Client: My target is a MaoC-like domain-containing protein from Pseudomonadota, possibly just one domain of it.

Its sequence is: MSTPKTGDQLKPFTLKGVSRESMKAWAVFLHDPNPIHLDAEVVKAKGLGEKEINQGPTNVAYIINMLQENFPTAVIDTVDSRFLDNVYADDDIETYGTVTDVVENNGAVRVTCEIGLRVEGRGDVISGVAILDVPAK

The starting design, a 67-residue minibinder, is: MDLKGARLKIEFLINDKGQHEMKMTLRYKDEDGNPVKEVLIVRIKSRRQGYDILRNLSGKAYIEPLN

Predicted complex (target, then binder):
Amino acid sequence: MSTPKTGDQLKPFTLKGVSRESMKAWAVFLHDPNPIHLDAEVVKAKGLGEKEINQGPTNVAYIINMLQENFPTAVIDTVDSRFLDNVYADDDIETYGTVTDVVENNGAVRVTCEIGLRVEGRGDVISGVAILDVPAK
Amino acid sequence: MDLKGARLKIEFLINDKGQHEMKMTLRYKDEDGNPVKEVLIVRIKSRRQGYDILRNLSGKAYIEPLN
Repeated sequence: MSTPKTGDQLKPFTLKGVSRESMKAWAVFLHDPNPIHLDAEVVKAKGLGEKEINQGPTNVAYIINMLQENFPTAVIDTVDSRFLDNVYADDDIETYGTVTDVVENNGAVRVTCEIGLRVEGRGDVISGVAILDVPAK
Repeated sequence: MDLKGARLKIEFLINDKGQHEMKMTLRYKDEDGNPVKEVLIVRIKSRRQGYDILRNLSGKAYIEPLN
């Protein structure tokens, strides 16, 4: 990985078909009993869609996977995101990111990225900002 | 609750005891329009463990327990 520069576009993380299995695992890990993640009939009854809704932390985890692939030695400080729409079971998703600021200090580099998540056929579902530190080589 | 319009911040921290934490802060508005803040702090052995947990949960059927 070369030194990050403002304007650099990150290699995306992609997933074809958000799995109900991952939603079940996240429900256990988060101790989140909310049935909208596990039961499509509850989602329909609440008027929120037709399929199970993915957990928010899972959606952000896709973005973190992208950051780790692009900056494998970095220390991720913060990922701050806004949810624009839900991600549903079976959605095909793709992350994106662009380096927007680079501040060098004694050889280490503090990198700011605009980041987001798209769903094929529906567009942007998350937008946000990530801050990470790339250690000196 | 509908997650549309919510804000989720994930931070990787070292607490005052020198322990690694993954802190998740969710901000949203409830059905009455009132602001709500929910915080989940997950103690982790290292930042690498935190990243591995997120990677495994985001794309794999098998999930190793955090504890």

What does the site look like?

Consultant: The binder's first strand pairs with a target strand through backbone hydrogen bonds to target D77, V79, S81 and F83, laying binder L8, I10 and F12 against a hydrophobic surface. The binder's helix covers target W26, F29, Y62 and N65. All structures and effects here are computational predictions judged at the interface, not measurements.

Client: What does K37E+I53D do in the first round?

Consultant: It ranks about the same, so the start remains the current lead. Binder position 37 has no steady target contact either way. D53 gives up the packing of I53 on target F29, while binder M22 moves against that ring, which may compensate.

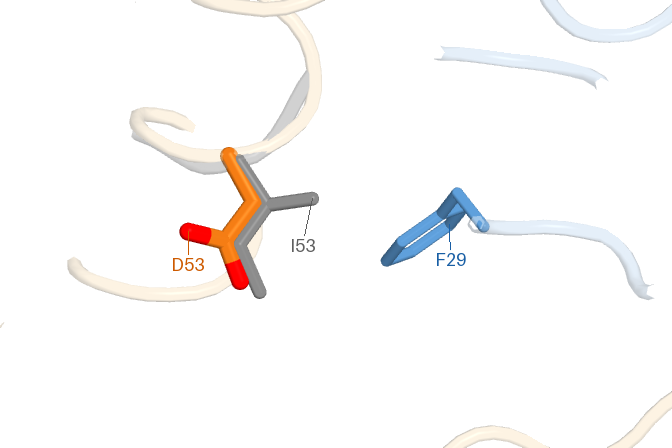
Binder I53D near target F29, with the old side chain gray, the new one orange and target residues blue. The close-ups each come from a single predicted structure, whose polar contacts are dashed; some don't hold up in repeat predictions, and the text doesn't count them.

Client: What about E11D?

Consultant: Computed binding hardly moves, and the substitution is not kept. Binder E11 only grazes target D77 and T78. The shorter aspartate hydrogen-bonds to T78, while binder K4 loses contact with target L84.

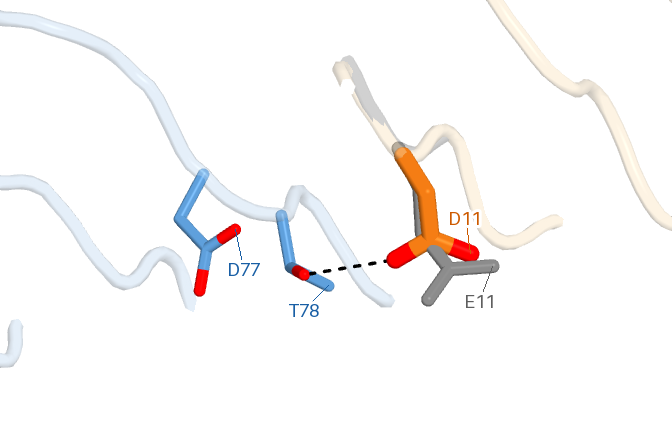
Binder E11D beside target D77 and T78.

Client: And Y51F?

Consultant: The rank is similar, so Y51 stays. This tyrosine rests on target Q68 and I76 and hydrogen-bonds to the I76 backbone. Phenylalanine lacks the hydroxyl, but its placement is too uncertain to say which contacts survive.

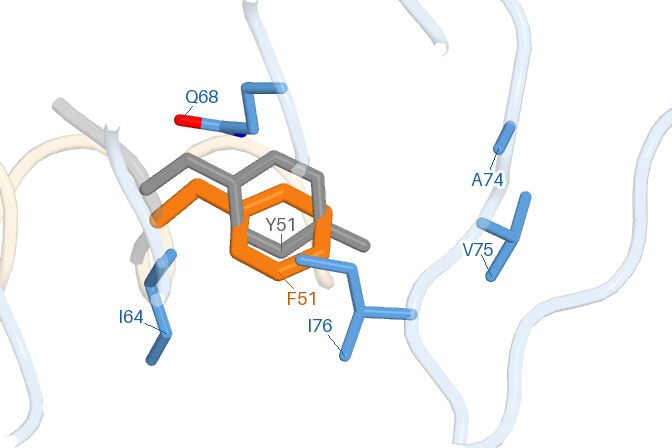
Binder Y51F with target I64, Q68 and I76.

Client: How does K4L fare?

Consultant: It is computed to be neutral and is set aside. Lysine touches target L84 and D85, leucine only D85. Binder A6 gains packing on target F83, but binder D2 lets go of target L48 and N86, so the changes may cancel.

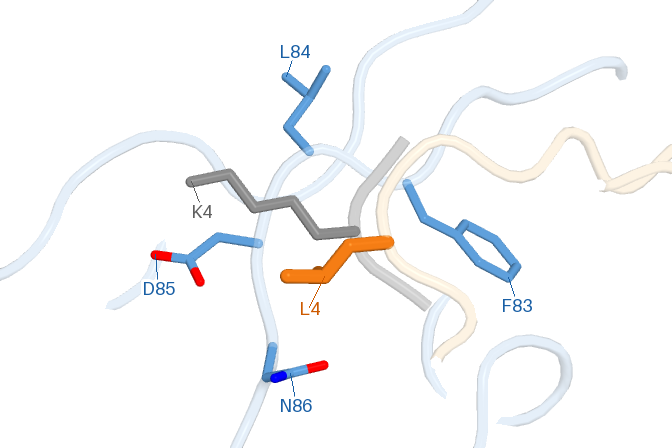
Binder K4L alongside target F83, L84, D85 and N86.

Client: What happens with A6G+V42M?

Consultant: Predicted binding stays level, and the current lead stands. Binder G6 keeps the hydrogen bond to target F83, which runs between backbones and needs no side chain. Binder M42 offers target F29 a nonpolar contact, as valine does.

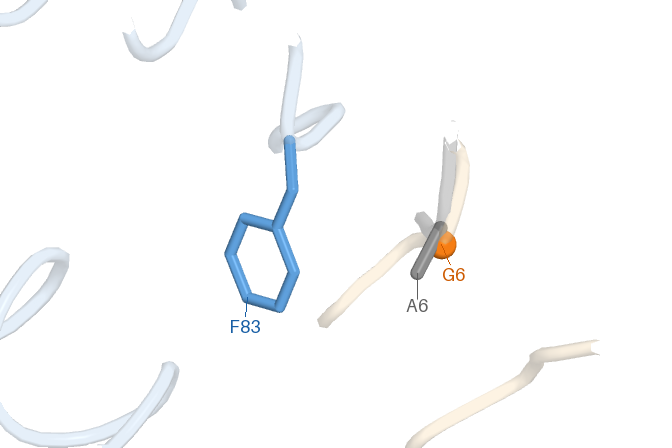
Binder A6G next to target F83.

Client: And M1Q?

Consultant: It ranks higher and becomes the current lead. Both methionine and glutamine only brush target N34 and I36, so the contacts do not explain the gain.

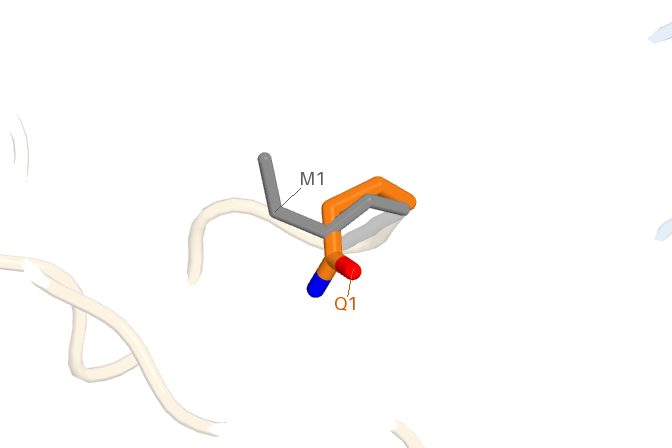
The binder's M1Q substitution, with no target residue near enough to be drawn.

Client: What comes of G59V+I63Y?

Consultant: Computed binding goes up sharply, and both are carried forward. Neither original residue has a steady target contact. Now V59 in the binder's helix meets target F13, and Y63 in the following loop meets target V28. Binder L57 and A61 also engage target S22, though contacts with target G56 and A61 drop away. The larger side chains probably help by covering more nonpolar surface, but I cannot credit either alone.

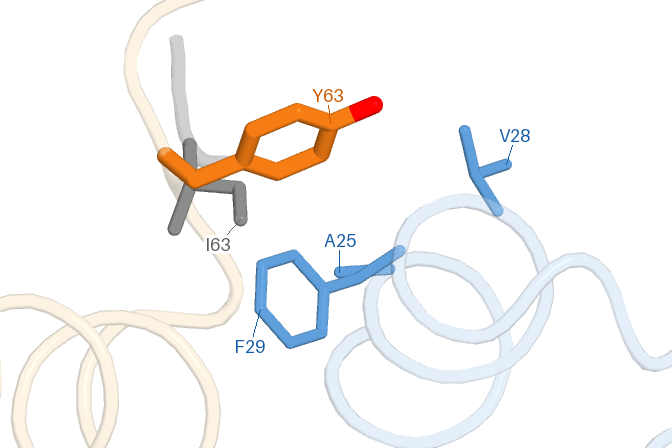
Binder I63Y near target A25, V28 and F29.

Client: How about L8I+M22W?

Consultant: That pair ranks lower and is dropped. Binder I8 keeps leucine's contacts with target P57, V60, S81 and F83, and W22, on the binder's second strand, presses on target F29, which methionine scarcely reaches. Binder K4 even gains a salt bridge to target D85. These contacts do not account for the loss; isoleucine's branching or tryptophan's bulk may fit less comfortably.

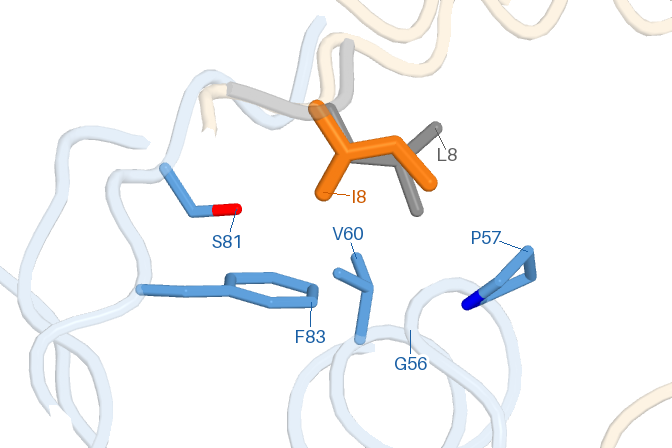
Binder L8I among target P57, V60, S81 and F83.

Client: What does L8W+K9P do?

Consultant: It is predicted to weaken binding greatly, so neither is kept. Binder W8 still reaches target P57 and F83 but misses V60. P9 loses lysine's packing on target T78 and D80, and further along, the backbone bond from binder F12 to target D77 disappears. Proline has a constrained backbone and no amide hydrogen, so it may distort the paired strand, although the bulky tryptophan could share the blame.

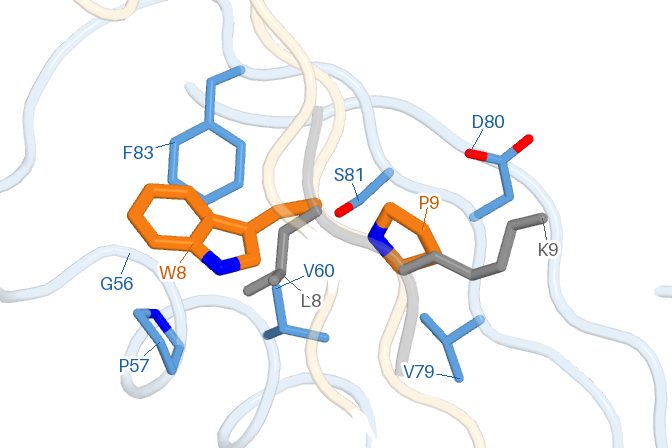
Binder L8W+K9P with target P57, V60, D80 and F83.

Client: And A6R+M22D?

Consultant: By the model, this variant is far less likely to bind, and it is discarded. In the current lead, binder A6 pairs with the backbone of target F83, and binder M22 lies at the fringe of target F29. Neither replacement can be placed reliably. Charges beside these aromatic residues could be costly, but that is conjecture.

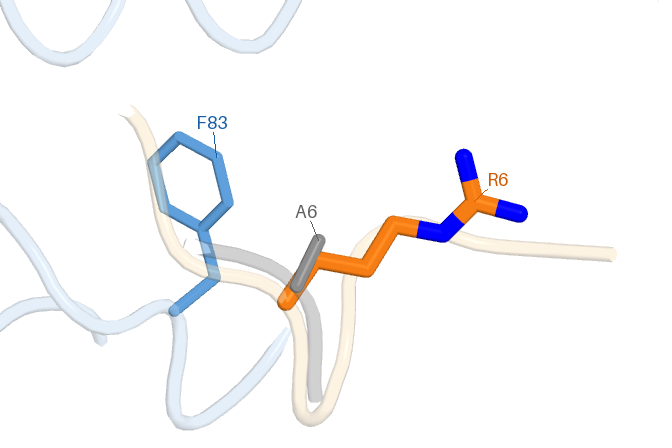
Binder A6R next to target F83.

Client: What about I53F?

Consultant: It is computed to be favorable and joins the current lead. Binder F53 sits against target F29, as isoleucine does. Elsewhere, packing on target G56 and A61 returns, while a hydrogen bond to target S81 and another to S22 are lost. Since aspartate here is tolerated in the first round, isoleucine may contribute little, whereas an aromatic ring may match F29 more closely.

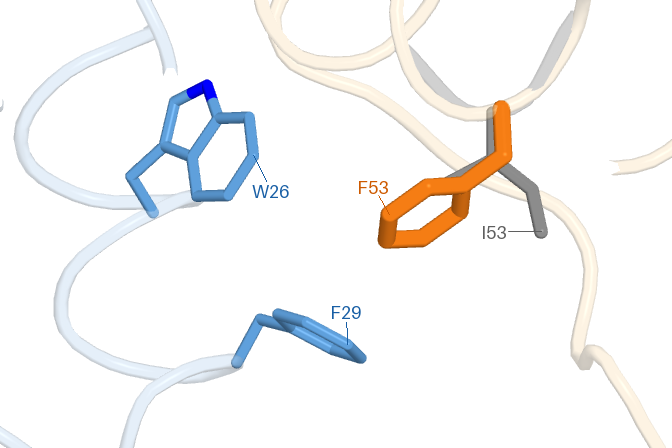
Binder I53F beside target W26 and F29.

Client: How does R47P+R55Y turn out?

Consultant: The pair is predicted to strengthen binding, and both are retained. Binder P47 keeps arginine's contact with target V75, near the start of the binder's helix, where proline is usually tolerated. Y55 gives up a salt bridge to target E69, keeps target N65 and adds target F13. Binder S58 also gains hydrogen bonds to target S22 and W26, and binder V59 reaches target Y62. Aromatic packing may outweigh the salt bridge, though this round does not separate the substitutions.

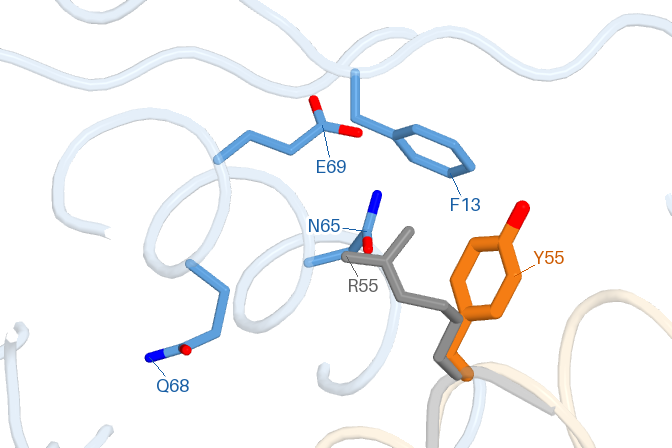
Binder R55Y with target F13, N65 and E69.

Client: And G5L+V59R?

Consultant: Computed binding goes down steeply, so the current lead is unchanged. Binder L5 leans on target F83 but loses glycine's backbone bond to it, and the preceding binder loop loses contacts with target L48, F83 and N86. Binder R59 still touches target F13 but leaves Y62. Leucine may disturb the end of the strand, arginine's charge may suit the nonpolar patch poorly, or both.

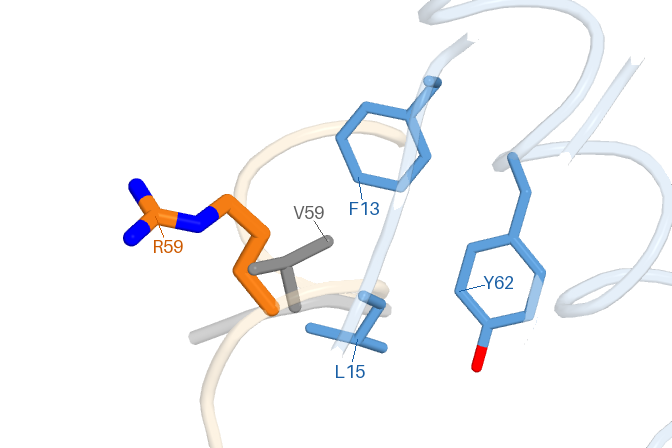
Binder V59R near target F13, L15 and Y62.

Client: What is the effect of F12I+Y63M?

Consultant: It is computed to be unfavorable and is not adopted. Binder I12 holds the backbone bond to target D77 but loses the ring's packing on target I64 and I76. Binder Y63 by now rests on target F29, and methionine touches both that residue and target V28. The lost packing at position 12 seems the likelier cause, though it is not isolated.

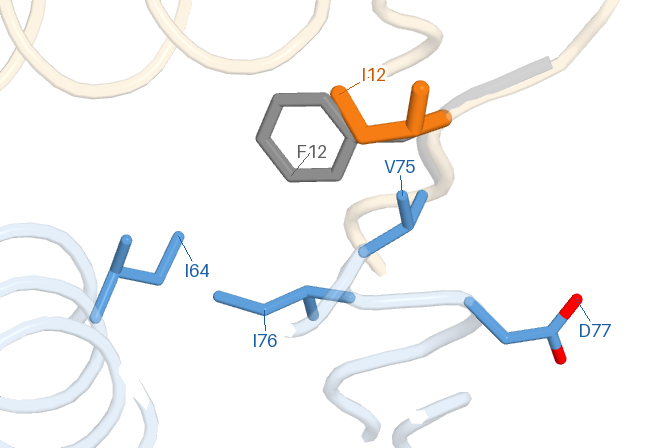
Binder F12I with target I64, I76 and D77.

Client: How about E11Q?

Consultant: The ranking is essentially unchanged, so E11 stays. Glutamine settles against target T78, which glutamate only skims. As with E11D, a closer contact there seems to add little.

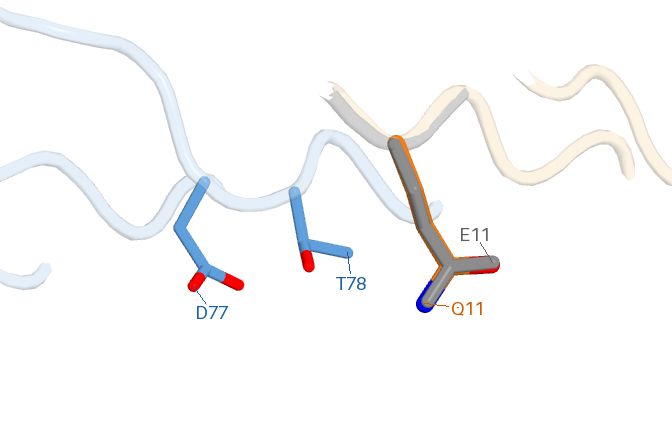
Binder E11Q beside target D77 and T78.

Client: And R48V?

Consultant: It makes no clear difference to computed binding and is left out. Binder R48 is only marginally in contact with target Q68 and P72, and valine has no steady partner, so there is probably little to lose.

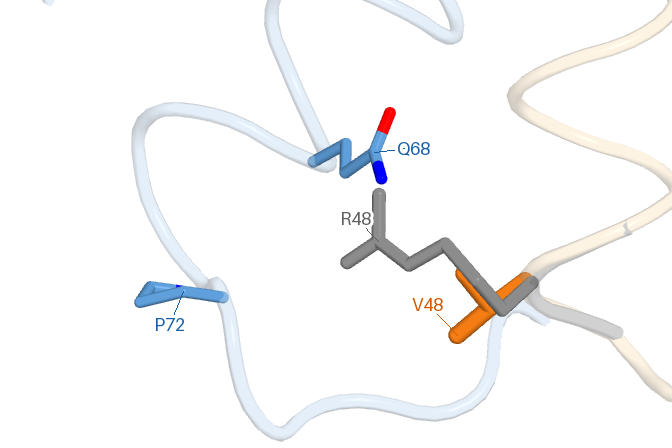
Binder R48V near target Q68 and P72.

Client: What does D2L+L3I give?

Consultant: The variant is about as likely to bind, by the model, and the current lead holds. Binder L2 loses aspartate's contact with target L48 and its hydrogen bond to target N86. Binder I3 keeps target F83 and trades target Q55 for target I53. This loop appears to tolerate some rearrangement.

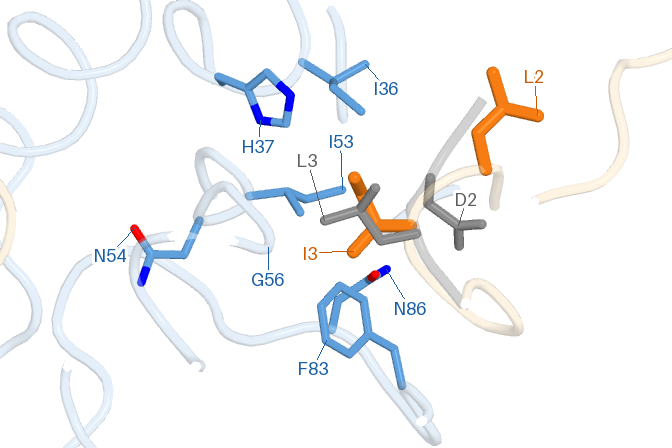
Binder D2L+L3I with target I53, F83 and N86.

Client: And A61G?

Consultant: It ranks alongside the current lead, which keeps A61. Removing the methyl group loosens packing on target E21 and S22, suggesting that this contact matters little.

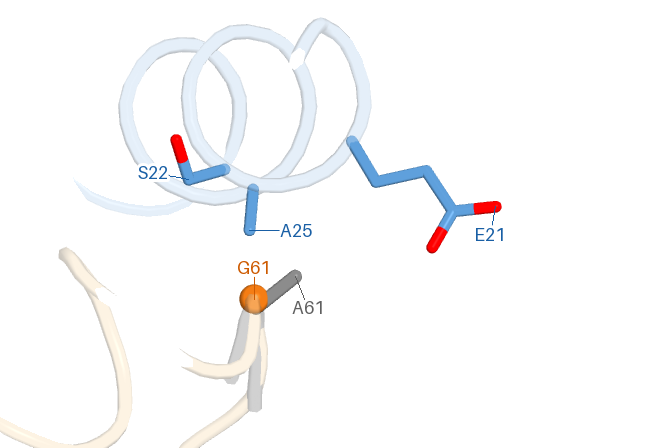
Binder A61G near target E21, S22 and A25.

Client: Which design ranks highest overall?

Consultant: The one carrying M1Q+R47P+I53F+R55Y+G59V+I63Y. It ranks far higher than the start, and its interface is predicted with confidence.

Its sequence is: QDLKGARLKIEFLINDKGQHEMKMTLRYKDEDGNPVKEVLIVRIKSPRQGYDFLYNLSVKAYYEPLN

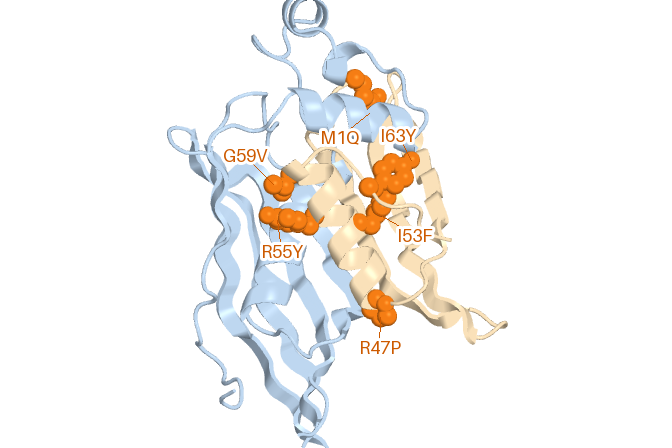
The whole final complex, with the target pale blue, the binder pale orange and side chains that differ from the start as orange spheres.

Client: So what does this target want from a binder?

Consultant: The predictions favor an intact paired strand, with binder G5, A6, L8, I10 and F12 bonding to the target backbone from D77 to F83. The best design keeps positions 5 and 6 small, leucine at 8 against target P57, V60 and F83, isoleucine at 10 against target V60 and I64, and a ring at 12 over target I64 and I76.

They also favor broad nonpolar coverage from the binder's helix and the loop after it: aromatics at 53 and 63 by target F29, and tyrosine at 55 with valine at 59 by target F13. Of those, only F53 shows its benefit alone. Binder L54 and L57 cover target W26, and binder Y51 covers target Q68 and I76. Glutamine at binder position 1 is favored for no visible reason, while positions 2 to 4, 11, 48 and 61 look tolerant.

The warnings all come from paired substitutions, so individual blame is uncertain. The predictions argue against proline within the binder's paired strand, large residues at 5 or 6, reshaping L8, shrinking F12, bulk or charge at 22, and charge at 59.